# A minibinder against a Streptomyces anti-sigma factor antagonist

## The target surface

The binder covers a surface of a Streptomyces anti-sigma factor antagonist where acidic side chains lie beside a largely hydrophobic stretch of helices.

Target sequence: MLEDHAEFGLRAEVRQERLVVAFWGELDILADEVLAAPLTRLARENHRDLVLDLRAVSFLDCGGLTLLCRARDGAQQRQVGVVLVVDNPFFRKILRLAGLADTFEITGDLESALTAGAEGSPV

Starting design: MTKEERMRLNIAYEAREAEKRLAEMREQGKPKEHIEELERALEETKAIKTLEQYLETRKGIGVVLAKYLFGGV

Predicted complex (target, then binder):
Amino acid sequence: MLEDHAEFGLRAEVRQERLVVAFWGELDILADEVLAAPLTRLARENHRDLVLDLRAVSFLDCGGLTLLCRARDGAQQRQVGVVLVVDNPFFRKILRLAGLADTFEITGDLESALTAGAEGSPV
Amino acid sequence: MTKEERMRLNIAYEAREAEKRLAEMREQGKPKEHIEELERALEETKAIKTLEQYLETRKGIGVVLAKYLFGGV
Repeated sequence: MLEDHAEFGLRAEVRQERLVVAFWGELDILADEVLAAPLTRLARENHRDLVLDLRAVSFLDCGGLTLLCRARDGAQQRQVGVVLVVDNPFFRKILRLAGLADTFEITGDLESALTAGAEGSPV
Repeated sequence: MTKEERMRLNIAYEAREAEKRLAEMREQGKPKEHIEELERALEETKAIKTLEQYLETRKGIGVVLAKYLFGGV
């Protein structure tokens, strides 16, 4: 599924038994207002562990954090896991200071998020 | 929507949420230092007039707003 808007969007696809939702652009309150419904629909229909990929996000503020929390809450309701892919140090800092770093598992790259449960053993 | 109109939407949202959180914090008896920190961030948010000011605040007061609106402080 694709939500492509002028200043932001998301793309969702199943990869390796996970639902990968890749966001792009400026995630603020406008993005939350526009993307909340499609994200909630995805979460309601989803039975897979969720990966939220933020590597193409250029701006993240309180509105964007609200959007991410919607996805997390949906995953918790479905009793599935949620992993964030965040490679931007400033976004990691915002998540930490907002007290959200403990409510998500955070990886620096998509491949780590896709292989976390699958590889299982220490290597 | 222009970038300035979008900015004003975000500022209004943040101000509204900060005021709600302040009311909660006062009712809960949160430390005065924390209440004052959020009050200052709210006042600075309301004072933003230009897009340049707005973008600069995302590295400072935007972090404070995120701390109190989402954190368990």

The 73-residue binder meets this surface mainly through helices 1 and 3. All structures here are predictions, and the verdicts on binding come from computed assessments of their interfaces, not from measurement. Each mutant carries replacements in the binder and is compared with the baseline, the best design up to that point.

## Contacts around the helical patch

The mutant combining R58L and G71N scores below the baseline. Binder Leu58 rests against target Phe59, as the arginine does. In the binder's terminal loop, Asn71 keeps the glycine's backbone hydrogen bond to target Ala98 and adds packing with Ala98 and Gly99. These contacts do not explain the decline, and neither replacement is tested alone.

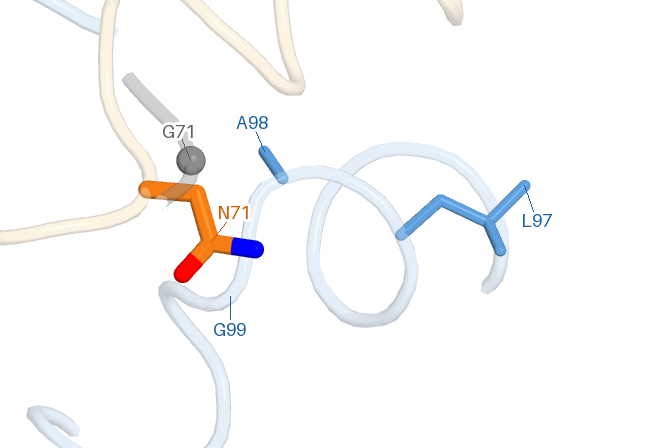
G71N is shown near target Leu97, Ala98 and Gly99, with the old side chain gray, the new one orange and target residues blue. The close-ups each come from a single predicted structure, whose polar contacts are dashed; the text goes by what most predictions agree on, which may be fewer bonds.

Y13Q, in helix 1, is predicted to diminish binding. Binder Tyr13 lies against target Ile29 and Cys62 and hydrogen-bonds to Thr66. Glutamine can form hydrogen bonds but lacks the ring's broad surface, which may matter here. The mutant has no reliable modelled pose, so its own contacts are unknown.

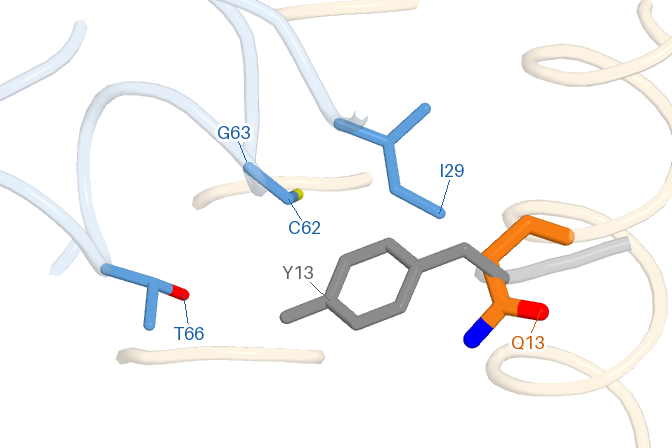
Y13Q is shown with target Ile29, Cys62 and Thr66.

F70Y also scores below the baseline. Binder Phe70, in helix 3, sits among target Cys62, Leu65, Thr66, Cys69 and Leu100. The added hydroxyl may be costly to bury in this mostly nonpolar site, though the mutant cannot be placed with confidence.

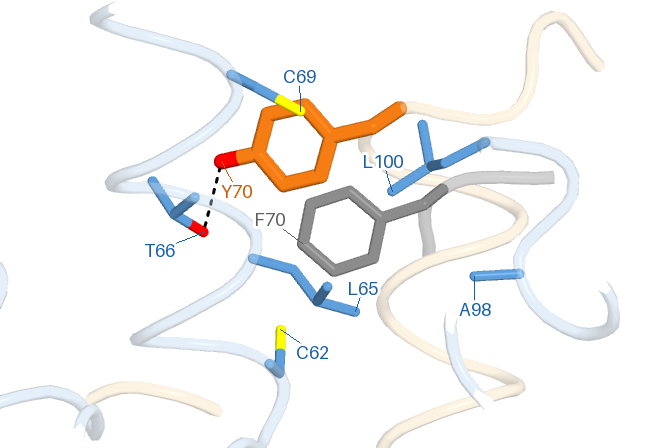
F70Y is shown among target Cys62, Leu65, Thr66, Cys69 and Leu100.

With L9F, predicted binding diminishes. Binder Leu9, in helix 1, only grazes target Ile29. A larger hydrophobic group apparently finds nothing useful there, but the uncertain pose leaves the cause open.

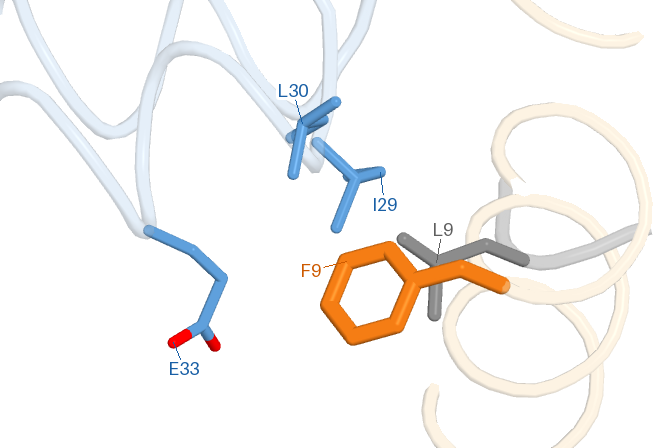
L9F is shown near target Ile29, Leu30 and Glu33.

Y13M together with L55A scores below the baseline. Methionine cannot supply the tyrosine's hydrogen bond to target Thr66, while binder Leu55 has no consistent target contact and could matter through the binder's own fold. No dependable pose emerges, and the two effects cannot be separated.

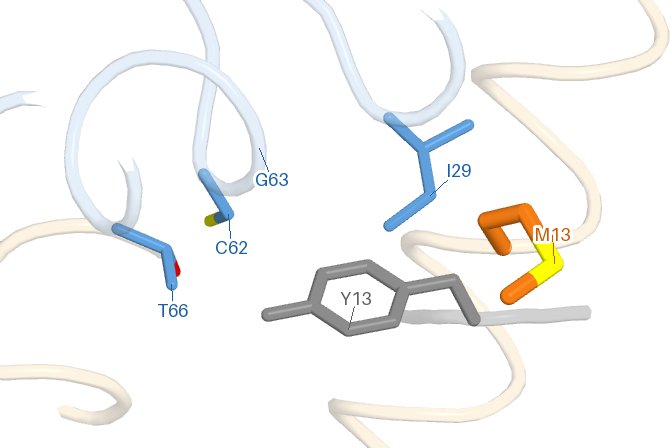
Y13M is shown with target Ile29, Cys62 and Thr66.

## Binder position 6 and the acidic edge

R6F is predicted to diminish binding sharply. Binder Arg6, in helix 1, forms salt bridges with target Glu26 and Asp28, hydrogen-bonds to the Glu26 backbone, and lies against Glu7, Phe8 and Leu30. Phenylalanine offers neither charge nor a side-chain hydrogen bond donor, which probably accounts for the drop. Its placement is uncertain.

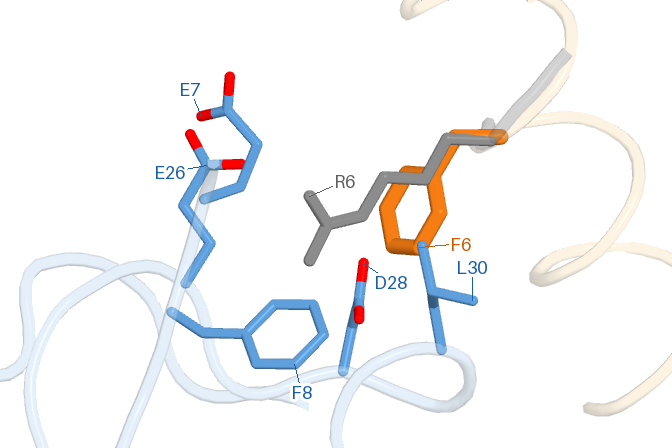
R6F, laid onto the earlier design's pose, is shown with target Phe8, Glu26, Asp28 and Leu30.

The pair R6T and A66S scores far below the baseline, with no trustworthy pose. Threonine is neutral and probably too short to bridge the target's acids. Serine adds polarity where binder Ala66 brushes target Cys62, Leu65, Ile94 and Ala98. Either could contribute.

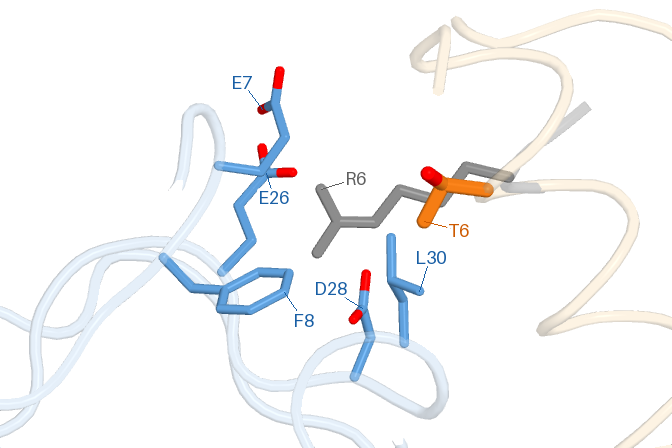
R6T is shown near target Phe8, Glu26, Asp28 and Leu30.

A large predicted loss of binding follows R6E. The complex is not modelled reliably, but a negative charge facing target Glu26 and Asp28 would be expected to turn attraction into repulsion.

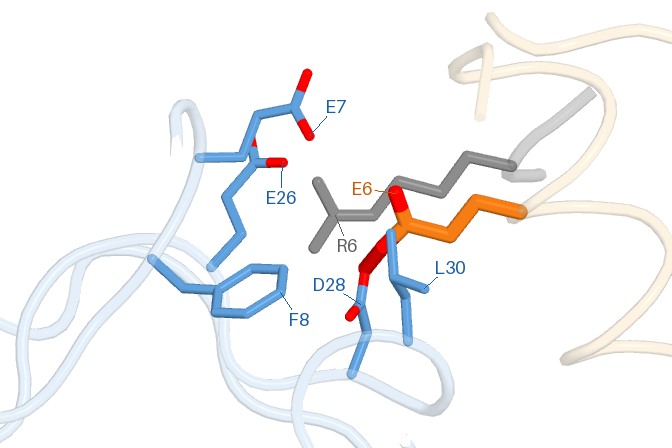
R6E is shown with target Glu7, Glu26 and Asp28.

R6Y likewise falls far below the baseline and has no settled pose. Tyrosine can donate a hydrogen bond, yet a hydroxyl on a rigid ring seems a poor substitute for arginine's flexible reach and positive charge.

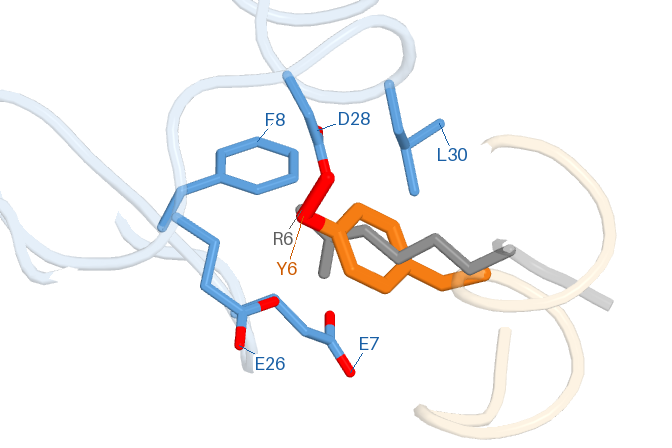
R6Y is shown with target Phe8, Glu26, Asp28 and Leu30.

## Contacts along helices 1 and 3

Combining K3M with F70E is predicted to diminish binding greatly. Methionine cannot keep binder Lys3's salt bridge to target Glu26, and glutamate brings a charge to the nonpolar site of binder Phe70. Both are plausible causes, and the pose is unresolved.

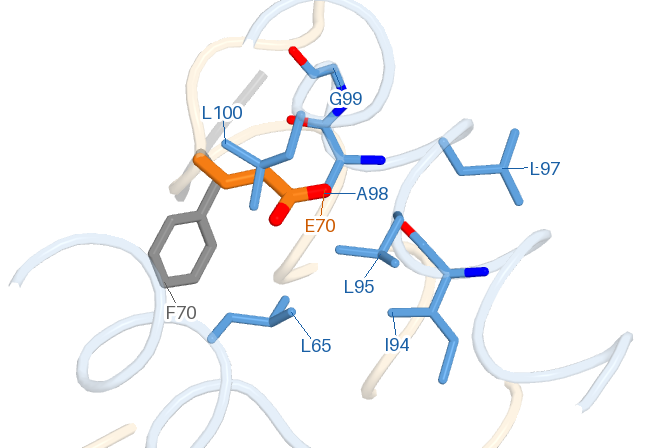
F70E, laid onto the earlier design's pose, is shown near target Leu65, Ile94, Ala98 and Leu100.

Y13Q with G71D scores far below the baseline. Since Y13Q alone gives a smaller decline, the aspartate appears to add a penalty. It may restrict the binder loop or place charge awkwardly beside target Ala98, but no reliable pose is available to tell.

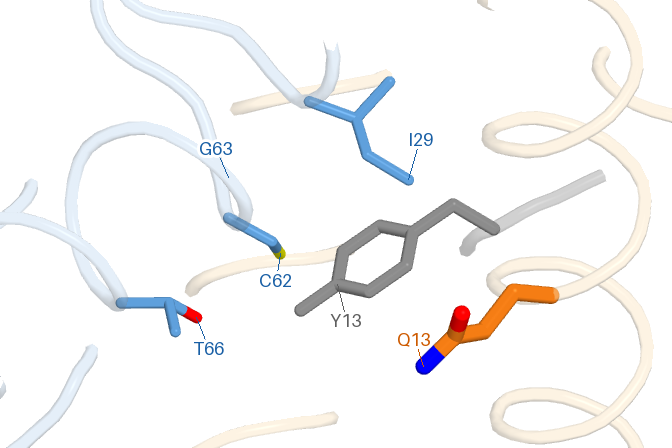
Y13Q from this double mutant is shown with target Ile29, Cys62 and Thr66.

For Y54I with F70V, predicted binding diminishes steeply. Binder Tyr54 leans on target Phe59 and hydrogen-bonds to Asp61, a bond isoleucine cannot make. Valine would fill less of the site around target Leu65. Both are also β-branched, which is less favorable in a helix. The pose is uncertain and neither replacement is isolated.

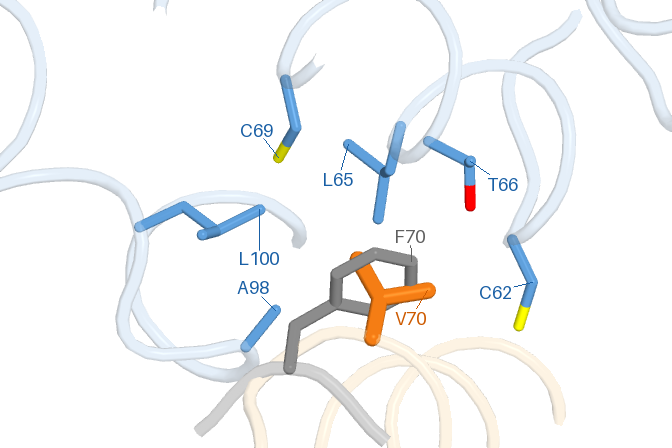
F70V is shown among target Cys62, Leu65, Thr66, Cys69 and Leu100.

R6Q paired with F70W scores far below the baseline and cannot be positioned reliably. Glutamine removes the charge facing target Glu26 and Asp28, while tryptophan may be too bulky for the space that binder Phe70 fills.

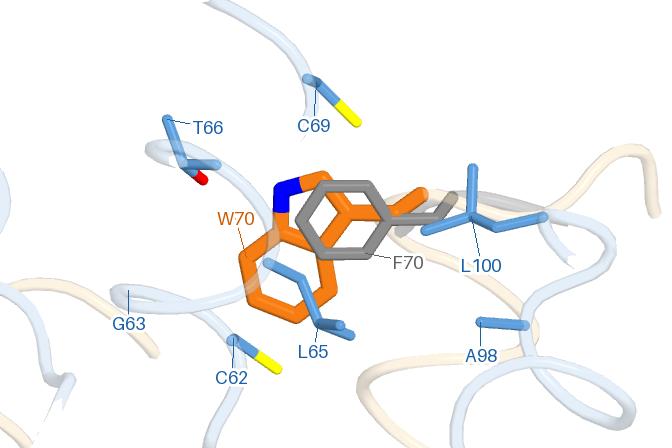
F70W, laid onto the earlier design's pose, is shown among target Cys62, Leu65, Thr66 and Cys69.

R6Q alone scores below the baseline, though less severely, which suggests that F70W adds to the preceding loss. Its pose is also uncertain. Glutamine might preserve some of arginine's hydrogen bonding but cannot form salt bridges with the target's acids. None of the replacements so far is carried forward.

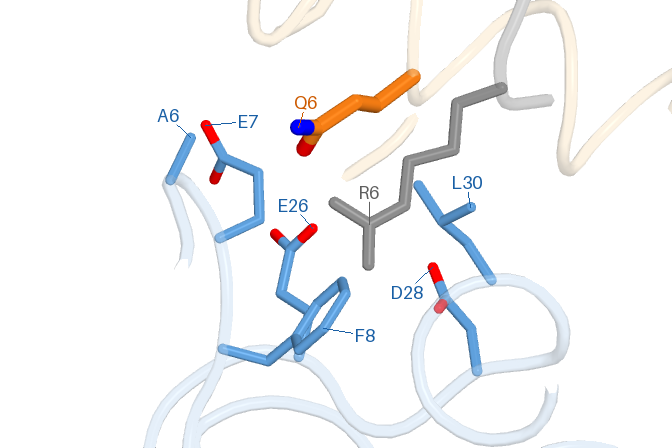
R6Q is shown with target Phe8, Glu26, Asp28 and Leu30.

## Positions facing target Ile29 and Ile94

L9K together with Y13S is predicted to boost binding. Binder Lys9 forms a salt bridge with target Glu33, where leucine only skims Ile29. Ser13 gives up the tyrosine's contacts with target Cys62 and Thr66 and retains just a light touch on Ile29.

Elsewhere, binder Met1 meets target Leu30, Arg58 takes over from Lys3 and Arg6 in pairing with target Glu26, and binder Phe70 loses contact with target Cys69. The new bridge to Glu33 may drive the gain, or the small serine may let the helix settle more closely than glutamine or methionine would. Neither replacement is tested alone, and both enter the baseline.

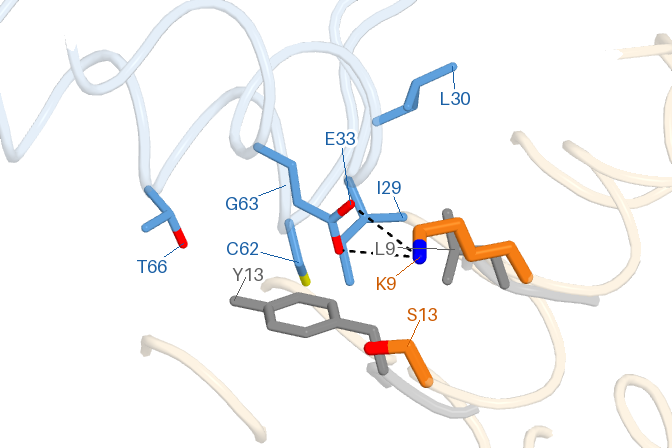
Y13S and L9K are shown with target Ile29, Glu33, Cys62 and Thr66.

Added to this baseline, G62L scores far above it. Binder Gly62, in helix 3, scarcely reaches target Ile94, whereas leucine packs against both Ile94 and Asp61. It probably fills a gap at the interface and may also steady the helix, since glycine is a poor helix former. Binder Arg6 regains its salt bridge to target Glu26 as Arg58 lets go, Lys9 settles against target Ile29, and Asn10 gains a hydrogen bond to target Asp61. The replacement is kept.

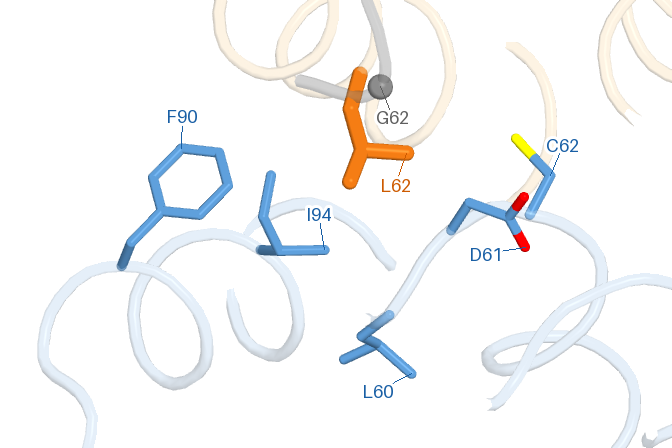
G62L is shown with target Asp61, Phe90 and Ile94.

## The final interface

The best design carries L9K, Y13S and G62L. It scores far above the starting design, and its interface is predicted with confidence.

Final sequence: MTKEERMRKNIASEAREAEKRLAEMREQGKPKEHIEELERALEETKAIKTLEQYLETRKGILVVLAKYLFGGV

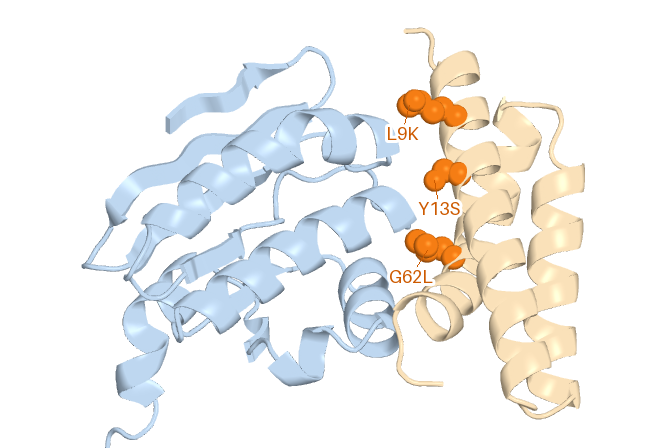
The final complex is shown with the target pale blue, the binder pale orange and the side chains that differ from the start as orange spheres.

## What the target wants from a binder

At the acidic edge, the predictions favor long, positively charged side chains on helix 1. Binder Arg6 has the strongest support, bridging target Glu26 and Asp28. Lys3 also pairs with Glu26 and Lys9 with Glu33, while Asn10 hydrogen-bonds to target Asp28, Asp61 and the Ile29 backbone. Position 13 can be small, at least alongside Lys9.

On helix 3, the predictions favor well-fitted hydrophobic side chains. Binder Leu62 and Ala66 cover target Ile94, Val63 meets Phe90 and Leu97, and Phe70 sits among target Cys62, Leu65, Cys69 and Ala98. Binder Tyr54 and Arg58 rest on target Phe59.

The predictions argue against neutral or acidic residues at binder position 6, phenylalanine at 9, an added hydroxyl at 70 and glycine at 62. Charge or a change of size at position 70, and replacing Gly71, also look unfavorable, although that evidence comes only from double mutants.